# Minibinder design against Streptomyces Imm1

The target is the immunity protein Imm1 from Streptomyces.

Target sequence: MTNRMEPTEGDLLLAELAALGRHAFPGEEGGMTFLIMAADPGAPDDEDAAYGVLHVLMHAGERADRPAADHREPWSAYLHAADGTYLTTLVNGSPTPLDAVADAARCAREVTERLSRRRRGNFPPVARRFCTF

Starting binder: MEREEKLKLLDSLLYRVVIRSIKRIARGGGEPPFSYRHYFENPEDFYEAAKEVAKDYPEFRELLEAMSYEEILELLEELREEFEEKVARRQ

Structure prediction before any mutation:
């Protein structure tokens, strides 16, 4: 238990998000495990701070800490307001099972693309200073 | 069952109720509203949703059978206070 462990399905998604410039955190609530990330990449880089702003919860069913080889629920991602209110779905889980690597890459790409478009409001990144978040 | 254990299990059940409602909305089945705040303000909606979740989880069924509705309301109020403290701290 204390030695090297195989990467979890959540570790793969964390790595894919990091490759896209995003830092998510493992979260645990109600016996479920998931990932949480502030929607704004400029938000403080802290798990508790992410809950206090517009944020994304990413689930692979009830657990995100299975070994990657045991990935059996597709990633989905949900956008929430700071008070925890669900706002919209960013990524629906695919009905077709994907291997853990491909599914993590897909989820990270789609989340990042959706968040970038939302922040710009269809404007280029140079205009992002005019967005309220 | 000890009170602290009841509270921990009820917190777990509340989270599952909230997540279940989000997944239902994501699939186009959007009723009822999905926030913690909704369930804290409408504990009867929580109780009905909790009974549905408990059908698939013996530990939650045992939890609900071990409490009166009044005790559930007491513990739910404590969870609401904790939730609001977390939200205030995170602002």
């Amino acid at each position: 238990m204390t030695n090297r462990m195989e990467p979890t399905e959540g570790d793969l998604l964390l790595a894919e998000l990091a490759a896209l410039g995003r830092h998510a955190f493992p979260g645990e609530e109600g016996g479920m495990t998931f990932l949480i990330m502030a929607a704004d990449p400029g938000a403080p880089d802290d798990e508790d701070a992410a809950y206090g702003v517009l944020h994304v919860l990413m689930h692979a069913g009830e657990r995100a800490d299975r070994p990657a080889a045991d990935h059996r629920e597709p990633w989905s991602a949900y956008l929430h307001a700071a008070d925890g209110t669900y706002l919209t779905t960013l990524v629906n889980g695919s009905p077709t099972p994907l291997d853990a690597v491909a599914d993590a890459a897909r989820c990270a790409r789609e989340v990042t693309e959706r968040l970038s478009r939302r922040r710009r409001g269809n404007f280029p990144p140079v205009a992002r200073r005019f967005c309220t978040f | 069952m000890e009170r602290e254990e009841k509270l921990k299990l009820l917190d777990s059940l509340l989270y599952r109720v909230v997540i279940r409602s989000i997944k239902r909305i994501a699939r186009g089945g959007g009723e009822p509203p999905f926030s913690y705040r909704h369930y804290f303000e409408n504990p009867e909606d929580f109780y009905e949703a909790a009974k549905e979740v408990a059908k698939d989880y013996p530990e939650f069924r045992e939890l609900l059978e071990a409490m009166s509705y009044e005790e559930i309301l007491e513990l739910l109020e404590e969870l609401r206070e904790e939730f609001e403290e977390k939200v205030a701290r995170r602002q």

Every structure here, and every gain, loss or tie in binding, is computed rather than measured.

Variant 1. Quick pass on I25W with Q91Y: the pair seems to hurt predicted binding. In the starting binder, I25 on helix 1 only grazes target Y86, and the terminal Q91 grazes target G52 and A82. The variant cannot be placed reliably on the target, so contacts cannot show which larger side chain is responsible. The start remains the parent, the design that receives the next swaps.

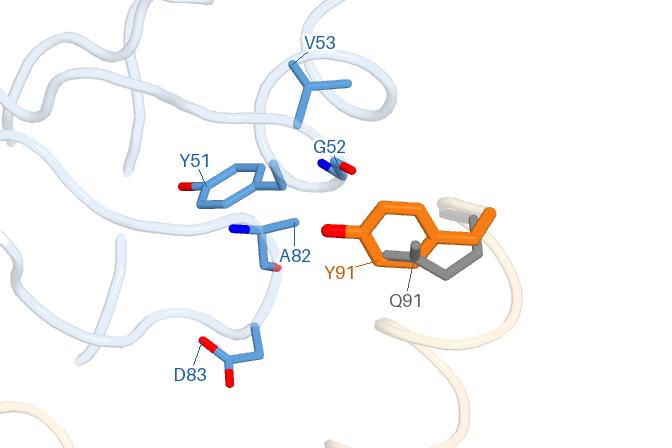
Q91Y laid onto the parent's pose, with the old side chain gray, the new one orange, and target Y51, G52, V53, A82 and D83 blue. These views use one predicted model apiece and draw its polar contacts as dashes; the text follows the consensus of the predictions, so the two can differ.

Variant 2. With I19L and H38D, interaction with the target is predicted to be favoured. Binder L19 on helix 1 rests against target M32 and H59, as the isoleucine did, while position 38 on helix 2 has no lasting contact in either form. Next to it, binder R37 gains a salt bridge to target D83. That may contribute, but neither swap can be credited alone. Both carry forward.

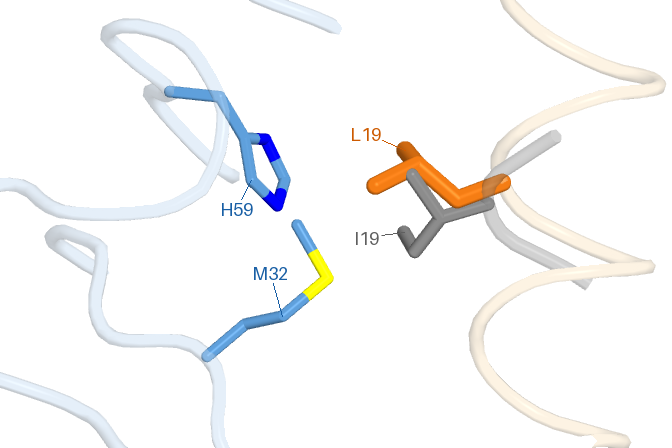
I19L beside target M32 and H59.

Variant 3. Here is the call for G28E: predicted binding is sharply up. Neither residue at this helix 1 position holds a target contact, but the following loop changes. Binder P32 now lies against target Y86 and L87, binder P33 gives up its packing against that tyrosine, and binder F34 forms a backbone-to-backbone hydrogen bond with it. Replacing a flexible glycine may steady the helix end and so position the loop. This becomes the parent.

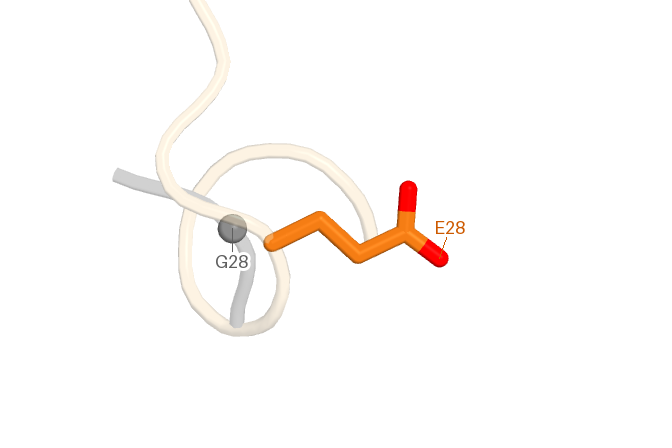
G28E, with no target residue near enough to draw.

Variant 4. On this prediction, A26V would make binding weaker. Alanine and valine at this helix 1 site both meet target T89, so the extra bulk finds no new partner. Valine's branched side chain may crowd the spot or suit the helix less well. The parent keeps A26.

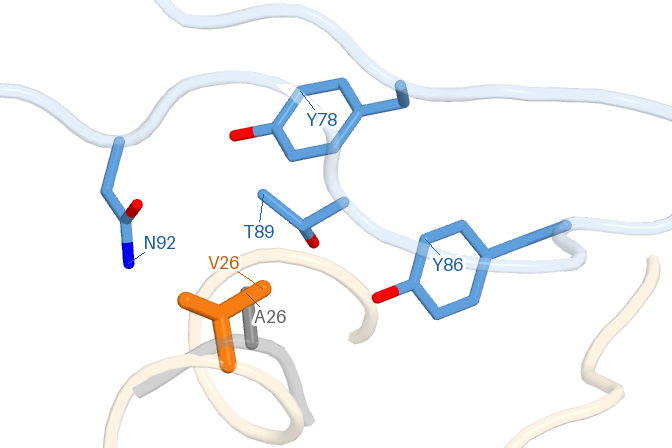
A26V among target Y78, Y86, T89 and N92.

Variant 5. Quick pass on Y15L with I22V: modelled binding seems to suffer badly. On the parent's helix 1, Y15 lies against target E29, M32 and F34 and hydrogen-bonds to target H59, while I22 meets target Y78 and Y86. The variant has no dependable bound arrangement. Shrinking both side chains plausibly leaves this largely hydrophobic patch underfilled, though their effects cannot be separated. Both swaps are dropped.

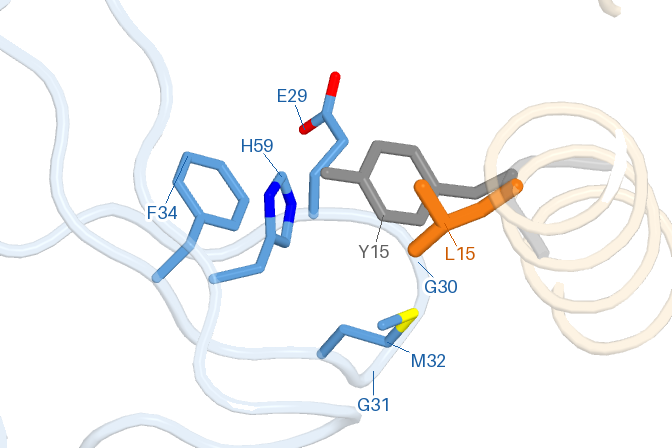
Y15L laid onto the parent's pose, with target E29, G30, G31, M32, F34 and H59.

Variant 6. Under K23V, the interaction is expected to be disfavoured. The helix 1 lysine brushes target G61 and Y78, and valine brushes target H59 and Y78. Elsewhere, binder R20 gains a salt bridge to target E62, binder Y57 stops packing against that glutamate, and binder F34 settles against target Y86. These mixed changes do not explain the decline. The parent stands.

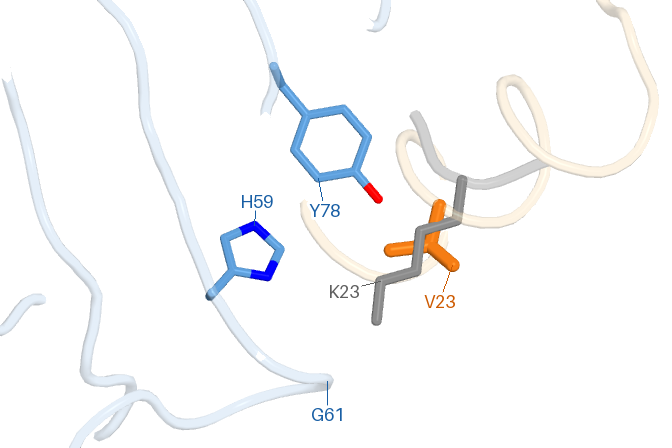
K23V near target H59, G61 and Y78.

Variant 7. The call for D11Y with I72M: computed binding is up. Binder D11 on helix 1 has no stable partner, whereas Y11 hydrogen-bonds to target E29 and covers target G30. Binder R16 and L19 also gain packing against target E62. Position 72 on helix 5 engages the target in neither form. Removing a negative charge near target E29 may help, but the swaps are not tested separately. Both enter the parent.

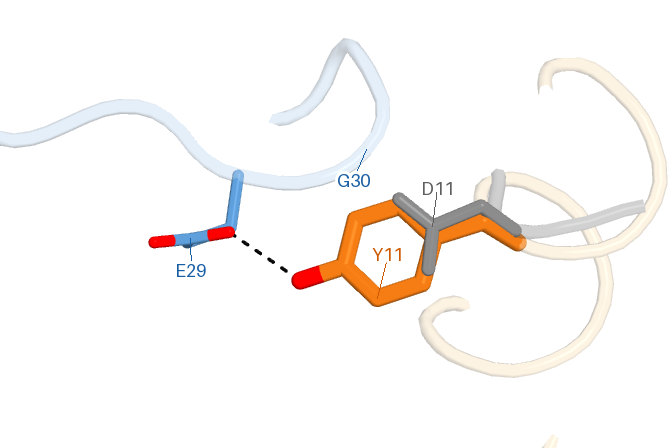
D11Y beside target E29 and G30.

Variant 8. On this prediction, R16A would make binding much weaker. From helix 1, binder R16 forms a salt bridge with target E62, hydrogen-bonds to the target's G30 backbone, and lies along target M32 and E62. Alanine keeps only the methionine contact. Binder L19 also loses target M32, although binder Y15 gains a hydrogen bond to target H59. The likely cost is losing a long, positive side chain that reaches the glutamate. R16 stays.

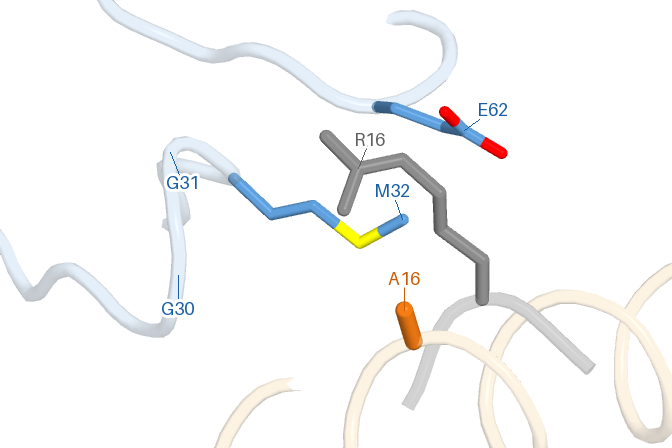
R16A with target G30, G31, M32 and E62.

Variant 9. Quick pass on I25F: it seems to lower predicted binding. Binder I25 now sits against target Y86, and phenylalanine does too. The unchanged partner offers no explanation, though a rigid ring may fit less comfortably than isoleucine. The swap is set aside.

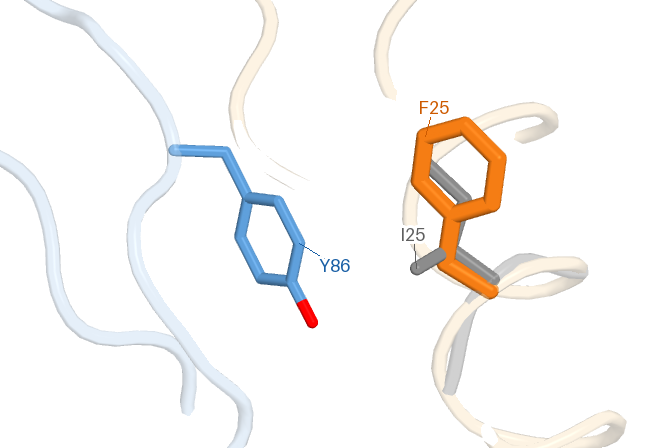
I25F beside target Y86.

Variant 10. Under Y11L, the modelled interaction is essentially unaffected. Leucine loses the tyrosine's contacts with target E29 and G30. Binder Y15 takes up a hydrogen bond to that glutamate, perhaps compensating, and leaves target F34. Tyrosine at 11 thus appears dispensable, so variant 7's gain may reflect the removal of aspartate or the arrival of binder M72. The parent retains Y11.

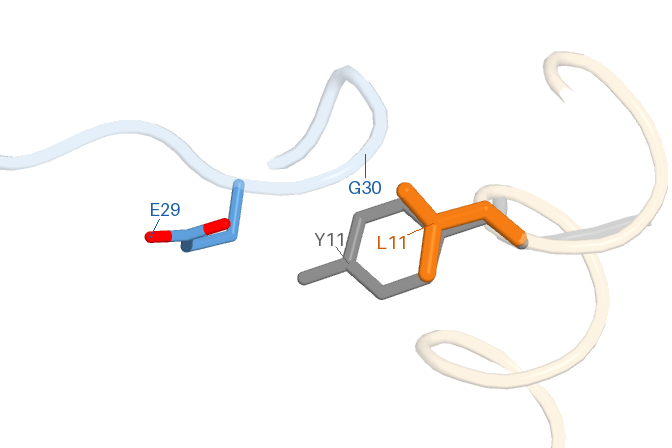
Y11L near target E29 and G30.

Variant 11. Here is the call for P33Y: predicted binding is far down. In the parent's loop, P33 only skims target T85, Y86 and L87, yet the tyrosine variant has no trustworthy placement. Proline restricts the backbone and may hold its neighbours in position against the target strand, or tyrosine may simply be too large. P33 stays.

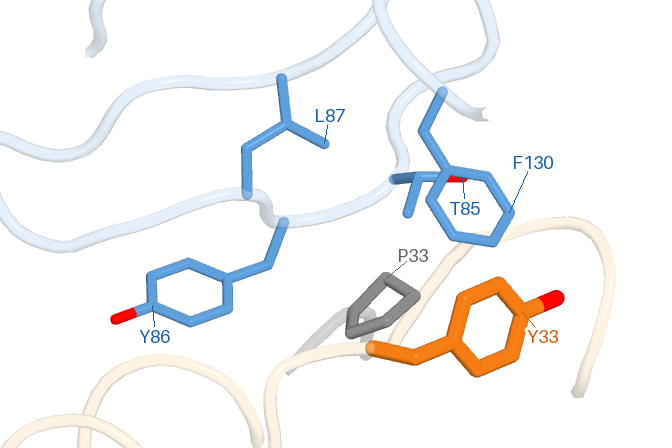
P33Y with target T85, Y86, L87 and F130.

Variant 12. As predicted here, F34Y would make binding much weaker. The parent's F34 bonds through its backbone to target Y86, while Y34 holds no contact and the binder shifts. Binder I25 and P32 lose target Y86 as binder P33 moves onto it, and binder L19 loses target E62. The only addition is a hydroxyl, which may be poorly accommodated where the ring sits and so displace the loop. The parent is unchanged.

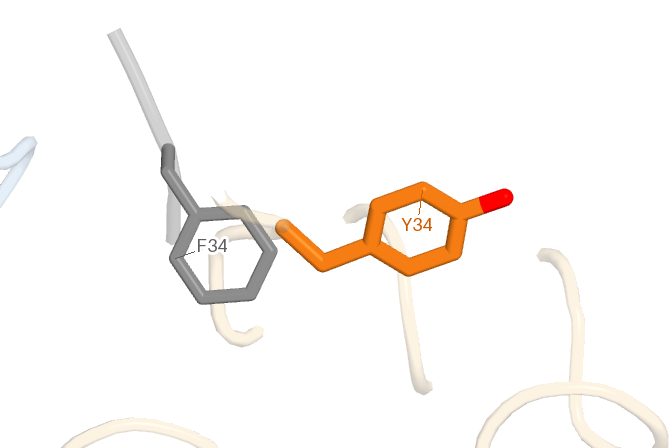
F34Y with the parent laid onto the variant's pose and no target residue within drawing range.

Variant 13. Quick pass on I25V with R37Y: together they seem to hurt computed binding. Binder V25 still meets target Y86, but Y37 on helix 2 only grazes target D83, where arginine makes a salt bridge. Binder F34 gains packing against target Y86, and binder Y15 loses target F34. The missing charge pair is a plausible cause, though the smaller valine may contribute. Neither swap is kept.

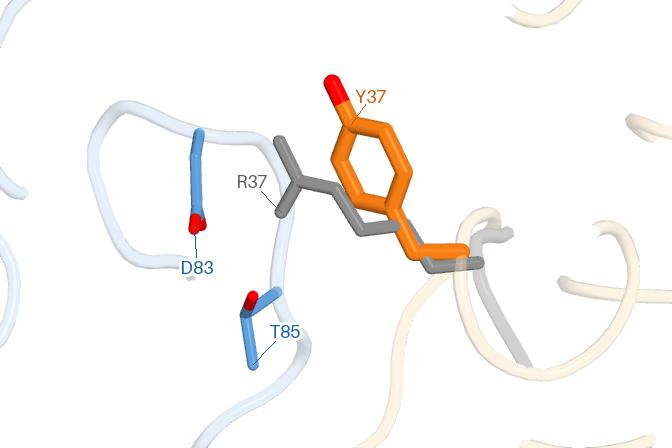
R37Y near target D83 and T85.

Variant 14. With K86A, interaction with the target is predicted to be disfavoured. Binder K86 on helix 5 forms a salt bridge with target E29, which alanine cannot replace. Binder R16 also loses its hydrogen bond to the target's G30 backbone. Positive charge appears useful beside this acidic residue, and the parent keeps K86.

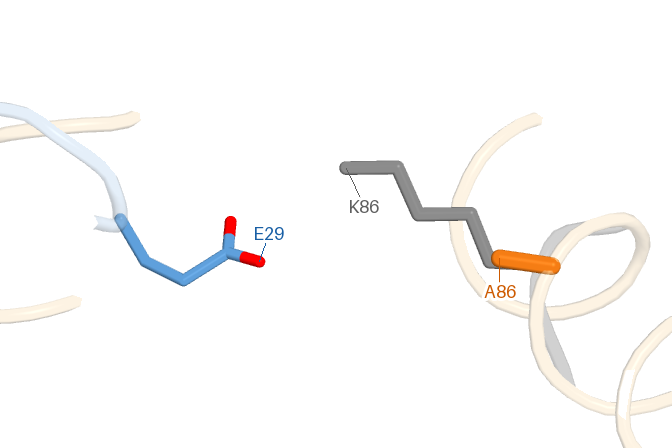
K86A beside target E29.

Variant 15. The call for R16K: expected binding is about flat. Lysine keeps the contact with target M32 and the salt bridge to target E62, but loses the packing against that glutamate and the bond to target G30. Binder K23 gains a hydrogen bond to target Y78. Set beside R16A, this suggests that charge and reach matter more than arginine's extra hydrogen bond. The parent retains R16.

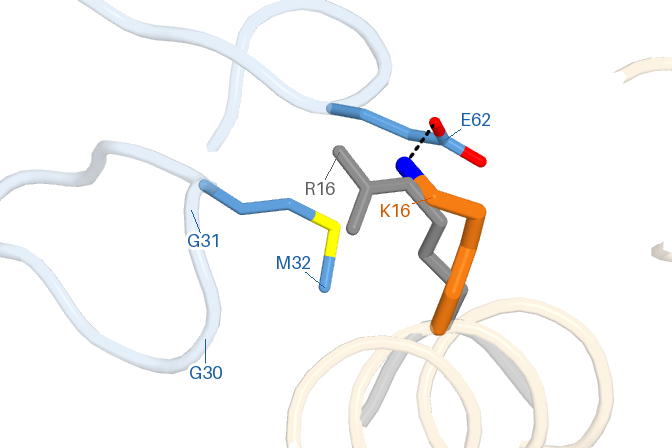
R16K with target G30, G31, M32 and E62.

Variant 16. On this prediction, S21T would make binding stronger. Neither residue at this helix 1 position has a persistent target contact. On helix 2, however, binder Y36 now meets target G84 and binder R37 adds a hydrogen bond to the target's D83 backbone. Binder Y15 loses target F34. The benefit looks indirect, perhaps through the added methyl adjusting how the helices sit together. The swap carries forward.

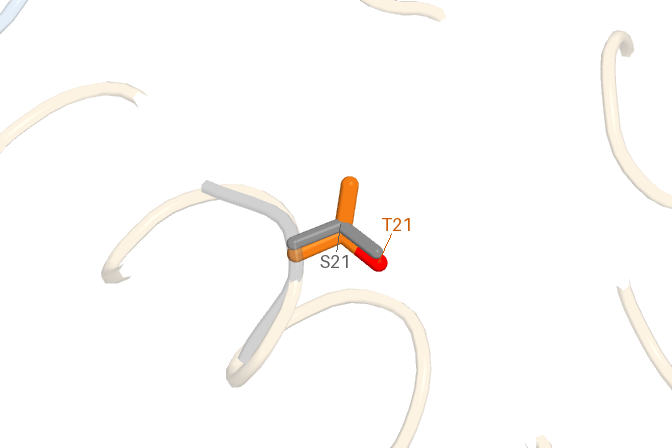
S21T, with no target residue close enough to show.

Variant 17. Quick pass on M67I: it seems binding-neutral in the prediction. Neither side chain at this binder loop position makes lasting contact with the target, consistent with the lack of effect. M67 stays.

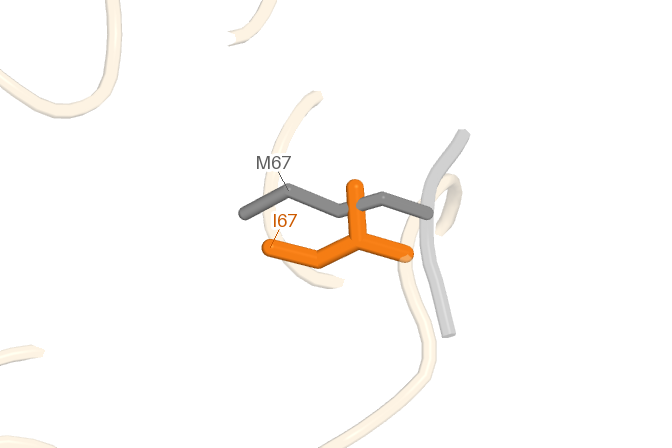
M67I, with no target residue in drawing range.

The best design is variant 16, which carries D11Y, I19L, S21T, G28E, H38D and I72M. It is predicted to bind far better than the start, with a confidently modelled interface.

Final sequence: MEREEKLKLLYSLLYRVVLRTIKRIAREGGEPPFSYRDYFENPEDFYEAAKEVAKDYPEFRELLEAMSYEEMLELLEELREEFEEKVARRQ

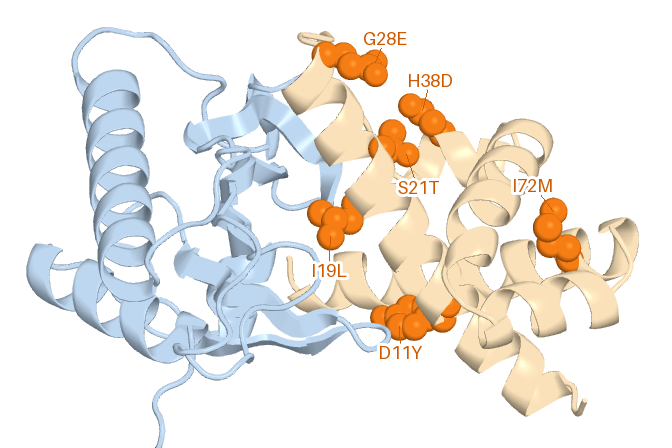
The final complex, with the target pale blue, the binder pale orange, and side chains that differ from the start as orange spheres.

The predictions favour a binder that lays hydrophobic side chains across the target's strands. On binder helix 1, aromatic Y15 and aliphatic L19 cover target M32, I22 and I25 meet target Y86, and small A26 sits against target T89. Around these, they favour long, positive side chains facing the target's acids: arginine or lysine at binder position 16 for target E62, binder R37 for target D83, and binder K86 for target E29. The evidence for binder positions 15, 19, 22 and 37 comes from paired swaps and is less certain.

They also favour keeping the binder's P32, P33 and F34 loop, with its backbone bond to target Y86, along with binder E28 and T21, which appear to help indirectly. Binder position 11 accepts tyrosine or leucine. The binder changes to avoid, on these predictions, are alanine at 16 or 86, tyrosine at 33 or 34, an aromatic ring at 25, valine at 23 or 26, and shrinking 15 and 22 together.